# Nanobody mutations against a bacterial PIN domain-containing protein

The target is a bacterial PIN domain-containing protein, possibly a single domain of it: MSLSRERSQTGILTSYEMSVYGLSMRLVLDTNVIVAAFRSRNGASNLLLRAVDRGVLTPLCSTALFLEYEAVLSREETRKATGHSLEDVTGVMSALAAVSEGVDISFRTRPMLSDVADEMVLEAALNGQAEAIVTHNVKDFRPALTLGVTIATPGEIVRRLNT

The binder starts as this nanobody, numbered sequentially along its chain: QVQLVESGGGLVQAGGSLRLSCAASGSILSNGIVGWYRQAPGKQRELVAAILSSGRTKYADSVKGRFTLSRDNAKNTVYLQMNSLKPEDTAVYYCNVLFRGLYWGQGTQVTVSS

A model of the two together, with the target as the first chain:
């Protein structure tokens, strides 16, 4: 155990210790994860956002993906599901901007996925050298496995943080 | 029940200073992402500054070097120190916190006269 302060009490690293020592998993969040976090405040996607706030996870985000998040969160049907006003969407987007690492898109692969929104997620992950893409729809990203990108659900990531 | 209360607004001459406070009961401000926003008449609400539970801060370009966020966890309060104020800083200032859900205060008016 290389981190001694927390170790003496519990035997595992806390998210605080990971944040203090600069240990952060860099990942890209699919839009459905962002939406799920605010539809189910006790769910794994919301727990991921708590880990992001503590610096244990670093979401990577391109301009295109950021605009996609805003567009989806702003839709009336989405806001009814989350209970958000437009001012709430502004607050969420501002928080995401504060916690995210920006990714410049310097190269593009040929389209590999059936959905344009999923291509934005993959582009950000490749250009940002993400450790993982987090999504509720793992099968939609299956072609990306040939590029060495890990695809995980929010629950899988939360479980990984608890080990 | 989460309640956020802003205070410290008022009328100040250009070049002056104000310190805004955002207070809550309980530990929600120490465990969430706290933001200060402002809204001038006829404009959309915009982020001024944010502080993460880690202590990391971010500022809008228009306020960098003039505004400073700080947090006092013992008092469950976040402060926005506003220096070198300009007439364009005139707005209603709101705090919010994102901790599982998103919660807003009711706002405090800041008016900077030339």

All structures and binding outcomes here are computed predictions, not measurements.

## CDR3 and the target's F38, R41 and R50

The first candidate is N96S+L98E, in the binder's CDR3 loop. N96 only grazes the target's G91, while L98 rests against target F38 and hydrogen-bonds through its backbone to target R50. The pair is predicted to weaken binding greatly, so the starting design remains the parent, the design on which new mutations are made. No reliable bound structure emerges. Putting a charged glutamate beside an aromatic ring may be costly, but the serine could also contribute.

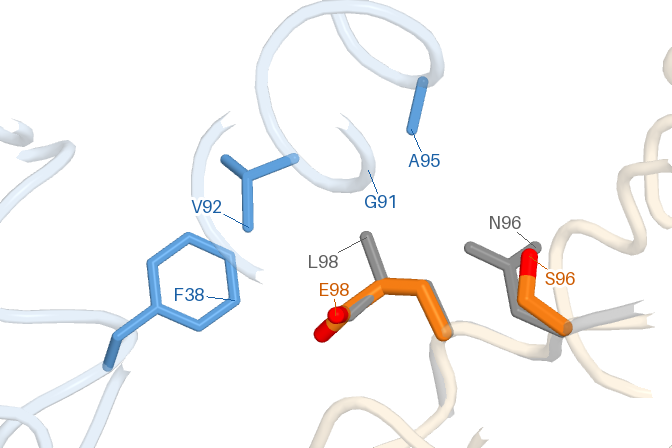
N96S+L98E overlaid on the parent's pose near target F38, G91, V92 and A95, with old side chains gray, new ones orange and target residues blue. Here and below, any dashes link polar atoms that lie close in one sampled model; the text counts only contacts that most of the models share.

R100N replaces a CDR3 arginine that hydrogen-bonds to the backbone of target R41 and, through its own backbone, to target N46. Predicted affinity rises, and this candidate becomes the parent. N100 lies against target R50. Elsewhere, the binder's G32 and I33 gain backbone hydrogen bonds to target D53, which binder L52 now touches too. In exchange, I33 leaves target A95, L98 leaves target F38, and binder S53 loses a bond to the D53 backbone. Removing a positive charge near the target's R41 and R50 may ease repulsion and let the loops settle differently.

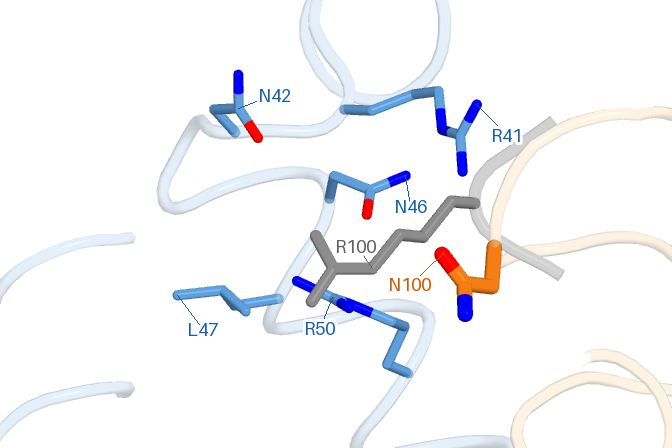
R100N beside target R41, N42, N46, L47 and R50.

F99L+L102G trims two CDR3 side chains. In the new parent, F99 sits among the target's hydrophobic F38, L49, V52, A95, L96 and V99, and L102 meets target H84 and D88. This candidate scores far below the parent. Its placement is too uncertain to show new contacts. Both mutations remove nonpolar surface, and glycine also makes a loop more flexible, so either could be responsible.

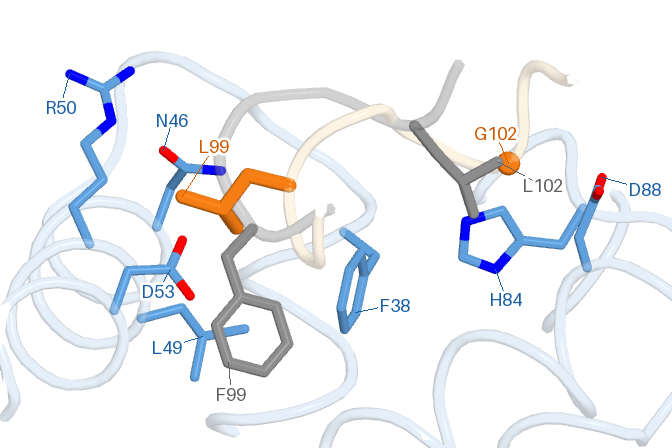
F99L+L102G with target F38, L49, R50, H84 and D88.

## The loops around the target's D53 and V99

In CDR2, L52D puts a carboxylate in place of a leucine that touches the target's D53 and V99. The mutation is predicted to impair binding severely, and the binder finds no dependable position. Aspartate is close to leucine in size, so chemistry is the likelier cause: it would be repelled by D53 and make a poor partner for the nonpolar V99.

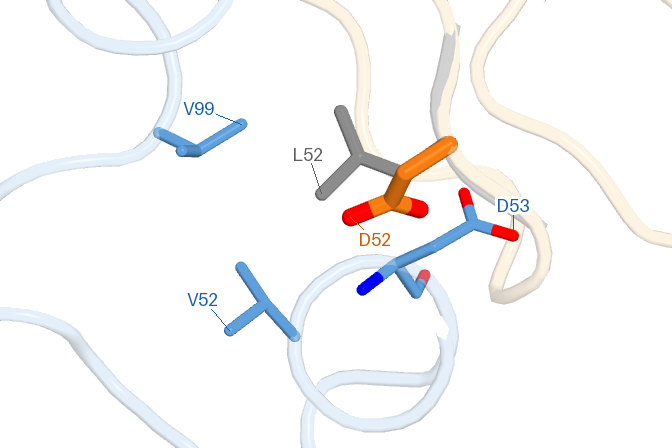
L52D overlaid on the parent's pose, beside target V52, D53 and V99.

N31R+F99Y changes CDR1's N31, which just brushes target D53, along with F99 in its hydrophobic patch. Predicted affinity falls steeply, with no trustworthy complex to inspect. Burying tyrosine's hydroxyl without a hydrogen-bond partner could be unfavorable, although the long arginine might equally disturb CDR1.

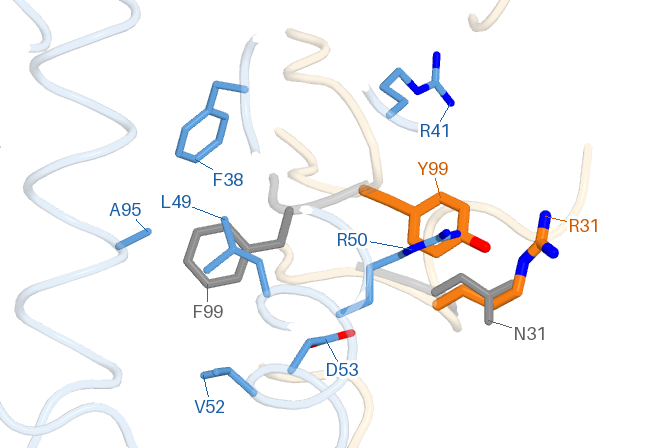
N31R+F99Y overlaid on the parent's pose, near target F38, L49, R50, D53 and A95.

L52I+S53Q alters neighbors in CDR2. L52 contacts the target's D53 and V99, while S53 fits against target D53 and hydrogen-bonds to it through both side chain and backbone. The pair scores far below the parent, and its bound arrangement is unresolved. Isoleucine branches closer to the backbone than leucine, and glutamine is much longer than serine, so either might distort this close fit.

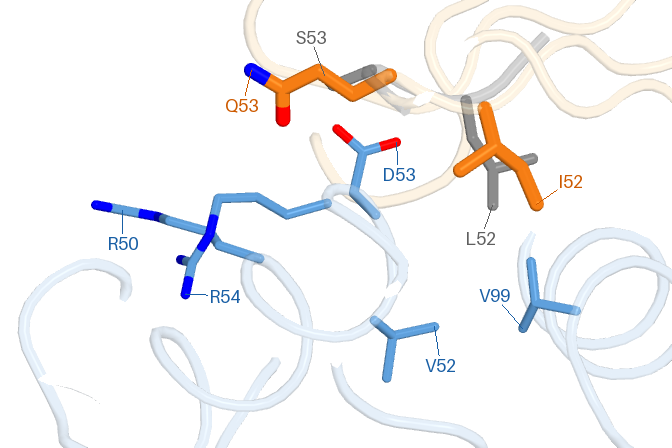
L52I+S53Q with target R50, V52, D53, R54 and V99.

N31I makes a polar CDR1 residue hydrophobic, at a position with only a glancing contact to target D53. It is predicted to weaken binding greatly. I31 touches D53 just as lightly, but binder S53 no longer nestles against that aspartate, and binder F99 loses the target's L96 and V99. The local contact does not explain the result; N31 may instead help shape the loops.

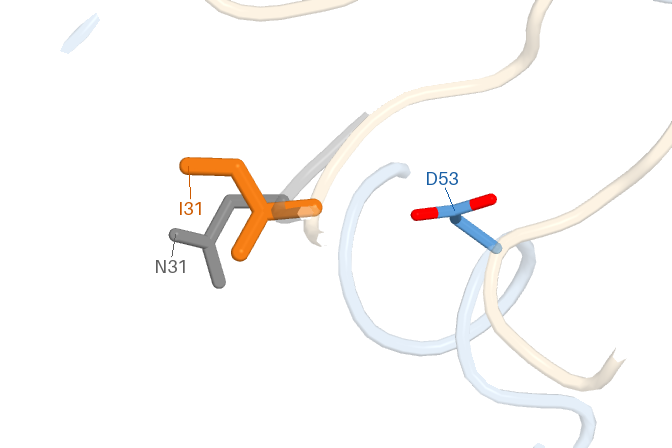
N31I next to target D53.

F99Y+L102R adds a hydroxyl to the ring in the target's hydrophobic patch and a charge where L102 meets target H84 and D88. Predicted affinity falls far below the parent's. An arginine might in principle pair with D88, but no credible structure supports that. Tyrosine has now appeared in two poorly scoring pairs, which raises suspicion without isolating its effect.

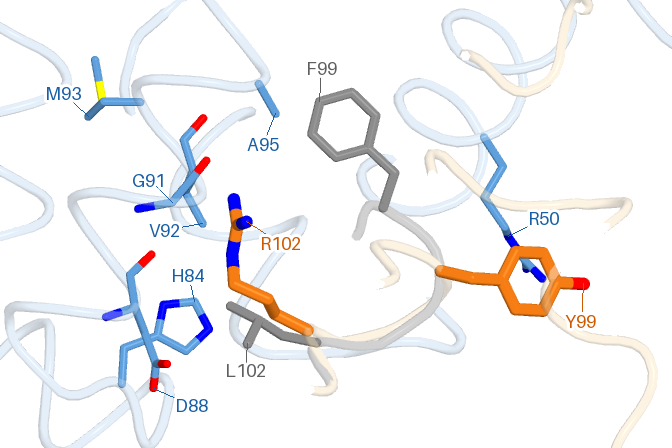
F99Y+L102R overlaid on the parent's pose, near target R50, H84, D88, V92 and A95.

S53Q now comes alone, lengthening the CDR2 serine that hydrogen-bonds to target D53. It is predicted to impair binding severely, leaving the binder without a well-defined placement. Glutamine can form hydrogen bonds too, so the serine's short reach probably matters. This mutation would suffice to explain the L52I+S53Q result, which leaves the effect of L52I unknown.

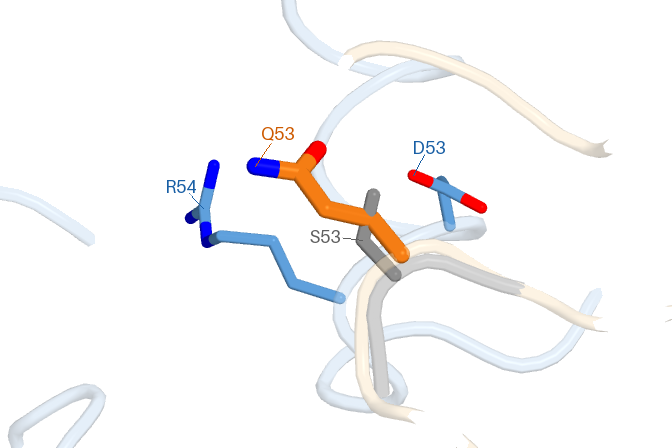
S53Q beside target D53 and R54.

## CDR3 and the target's R41, D88 and V92

G101P+L102R replaces a glycine that skims target R41 and the leucine lying on target H84 and D88. The candidate scores far below the parent. P101 makes no consistent target contact, while R102 hydrogen-bonds to the backbone of target T82 and presses against the like-charged R41. The whole binder shifts: its L98 gains target A95, but its framework residue Y37 loses target G91 and S94, including a hydrogen bond to the G91 backbone. Proline's rigidity or arginine's charge may be displacing a useful framework contact.

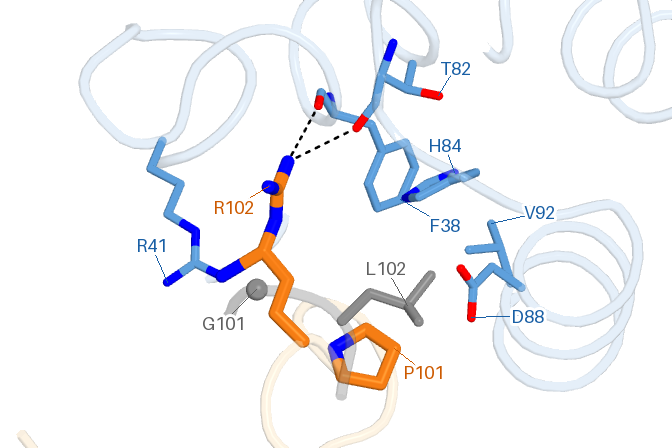
G101P+L102R with target F38, R41, T82, H84, D88 and V92.

L98W+N100Q enlarges two CDR3 residues: L98, which touches target V92 in this parent, and N100, which lies against target R50. Predicted affinity falls sharply, and the new contacts cannot be assigned. Crowding by the bulky tryptophan is plausible, though the longer glutamine is not ruled out.

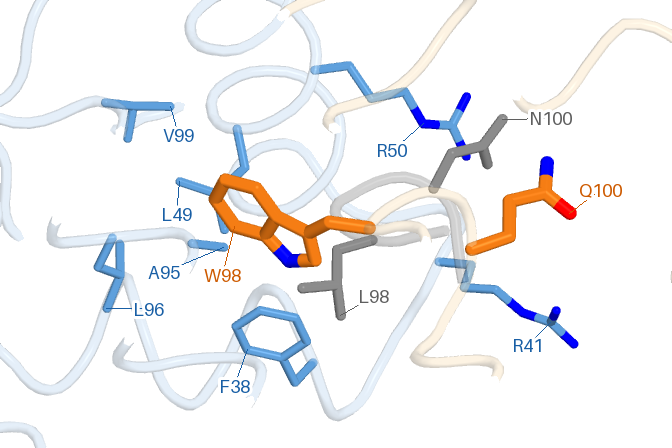
L98W+N100Q near target F38, R41, L49, R50, A95 and V99.

## CDR2 and its neighboring loops

I33R+L52F changes two residues that lean on target D53. I33 also bonds to it through the backbone, and L52 also reaches target V99. Together the mutations are predicted to weaken binding greatly, and no convincing complex forms. Although arginine could complement D53's charge, two larger side chains may keep the binder's backbone from approaching it.

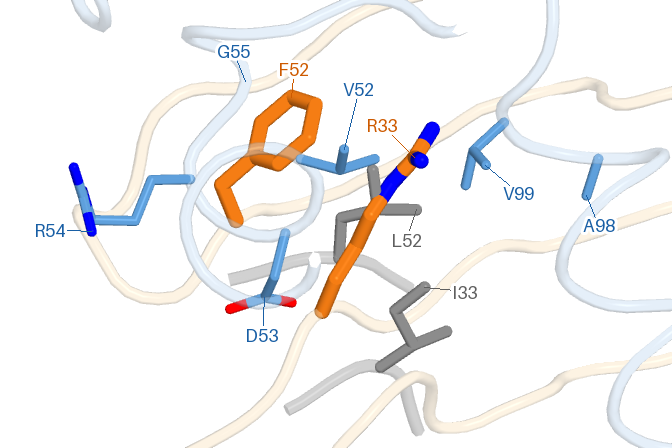
I33R+L52F with target V52, D53, R54, A98 and V99.

S54N+L102S spans two loops. In CDR2, S54 shares a backbone-to-backbone hydrogen bond with target D53 and touches target R54; in CDR3, L102 covers target H84 and D88. This pair scores far below the parent, with no reliable geometry. Asparagine might disturb the CDR2 turn, or the small serine might give up useful packing at position 102.

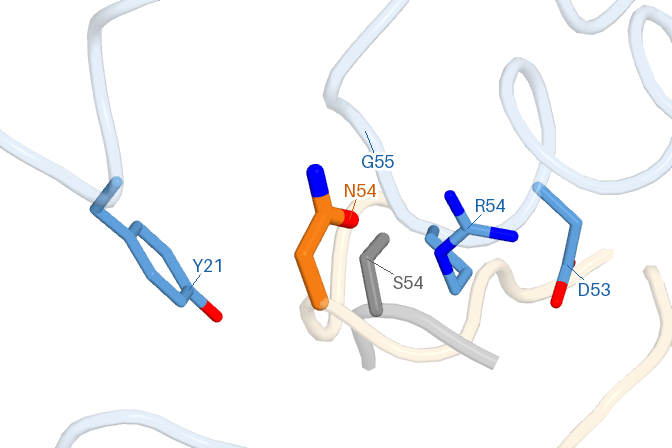
S54N beside target Y21, D53, R54 and G55.

L52P+G101R puts proline where leucine contacts the target's D53 and V99, and arginine where glycine grazes target R41. The pair is predicted to strengthen binding and becomes the parent, with R100N retained. P52 keeps only the V99 contact, and R101 lies against R41 despite their like charges. Binder I33 gains target A95 and V99, L98 moves from target V92 to F38, and F99 leaves target F38 and L49. Proline may steady CDR2, and arginine's long chain may add enough packing to offset repulsion, but their contributions cannot be separated.

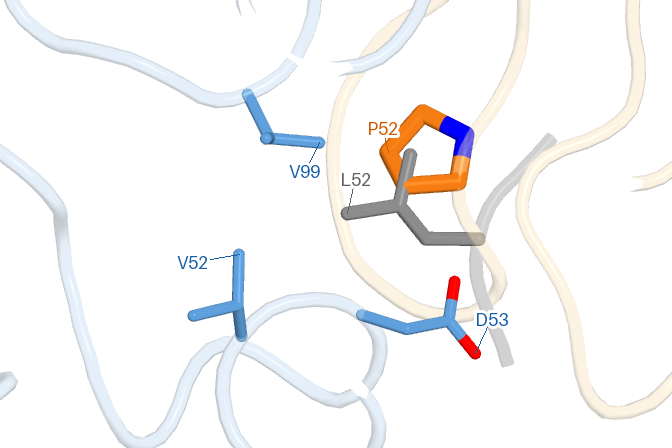
L52P with target V52, D53 and V99.

P52L+F99Y restores leucine where P52 touches target V99. It also changes F99, which now rests on target R50 and bonds to it through the backbone. Predicted affinity falls a long way. L52 and Y99 keep those same contacts, and the only loss is between binder L98 and target A95, hardly an explanation for so large a drop. Either the added hydroxyl or the loss of proline's rigidity could matter.

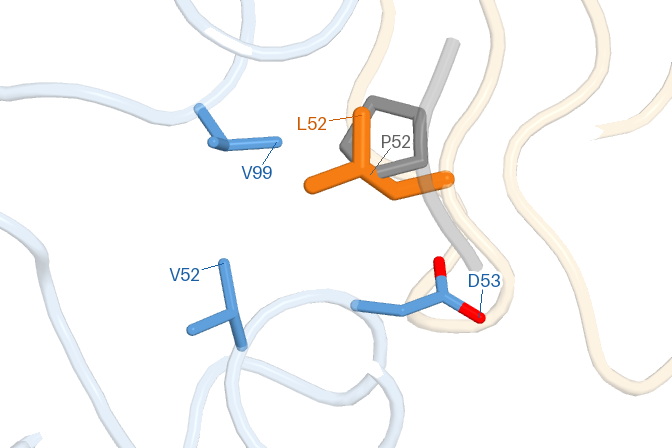
P52L with target V52, D53 and V99.

K58V shortens and neutralizes a CDR2 lysine that lies against target A98. Predicted binding is essentially unchanged, and the parent keeps K58. Valine makes the same contact, suggesting that it depends on the side chain's nonpolar part more than on its charge.

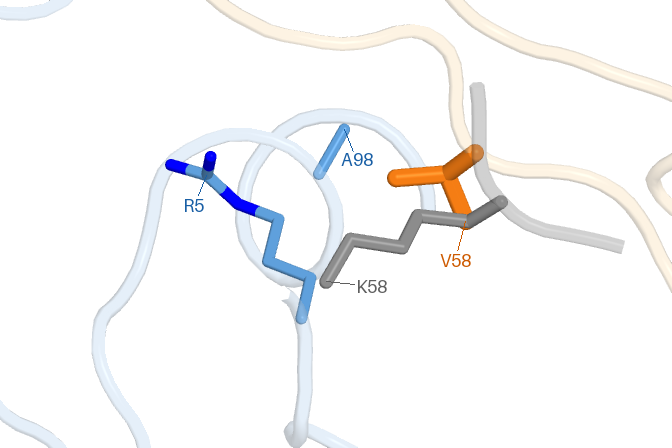
K58V near target R5 and A98.

## What the target wants at its interface

The best design carries L52P+R100N+G101R and is predicted to bind far better than the starting nanobody: QVQLVESGGGLVQAGGSLRLSCAASGSILSNGIVGWYRQAPGKQRELVAAIPSSGRTKYADSVKGRFTLSRDNAKNTVYLQMNSLKPEDTAVYYCNVLFNRLYWGQGTQVTVSS

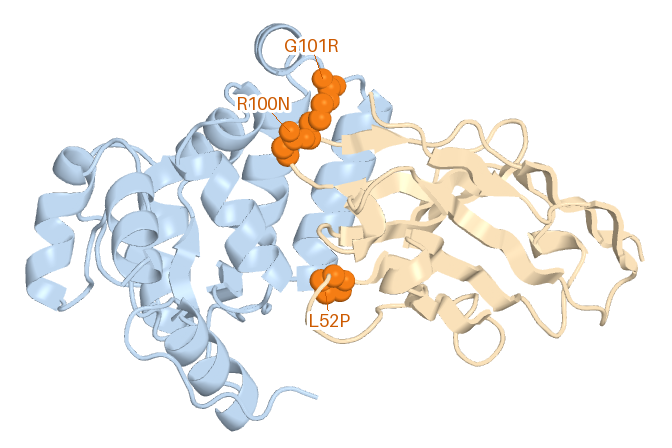
The whole final complex, with the target pale blue, the binder pale orange and side chains that differ from the start as orange spheres.

The predictions favor a binder that surrounds the target's D53 with hydrogen bonds, from the backbones of G32, S53 and S54 and from the short S53 side chain. Beside these, the binder's nonpolar I33, P52 and L98 cover the target's F38, A95 and V99.

In CDR3, the favored combination is phenylalanine at 99 against target R50, neutral asparagine at 100 near target R41 and N46, and leucine at 102 on target D88 and G91. Arginine at 101 is supported only together with P52. The framework also takes part, although it is never mutated: Y37 bonds to the backbone of target G91, L47 touches target S94, and W104 bonds to target D88. Binder position 58 accepts either lysine or valine.

The clearest things to avoid, each predicted to weaken binding by itself, are aspartate at 52, glutamine at 53 and isoleucine at 31. The predictions also disfavor candidates that add charge or bulk at 33 or 98, or replace F99 or L102, but that evidence comes only from paired mutations and is less certain.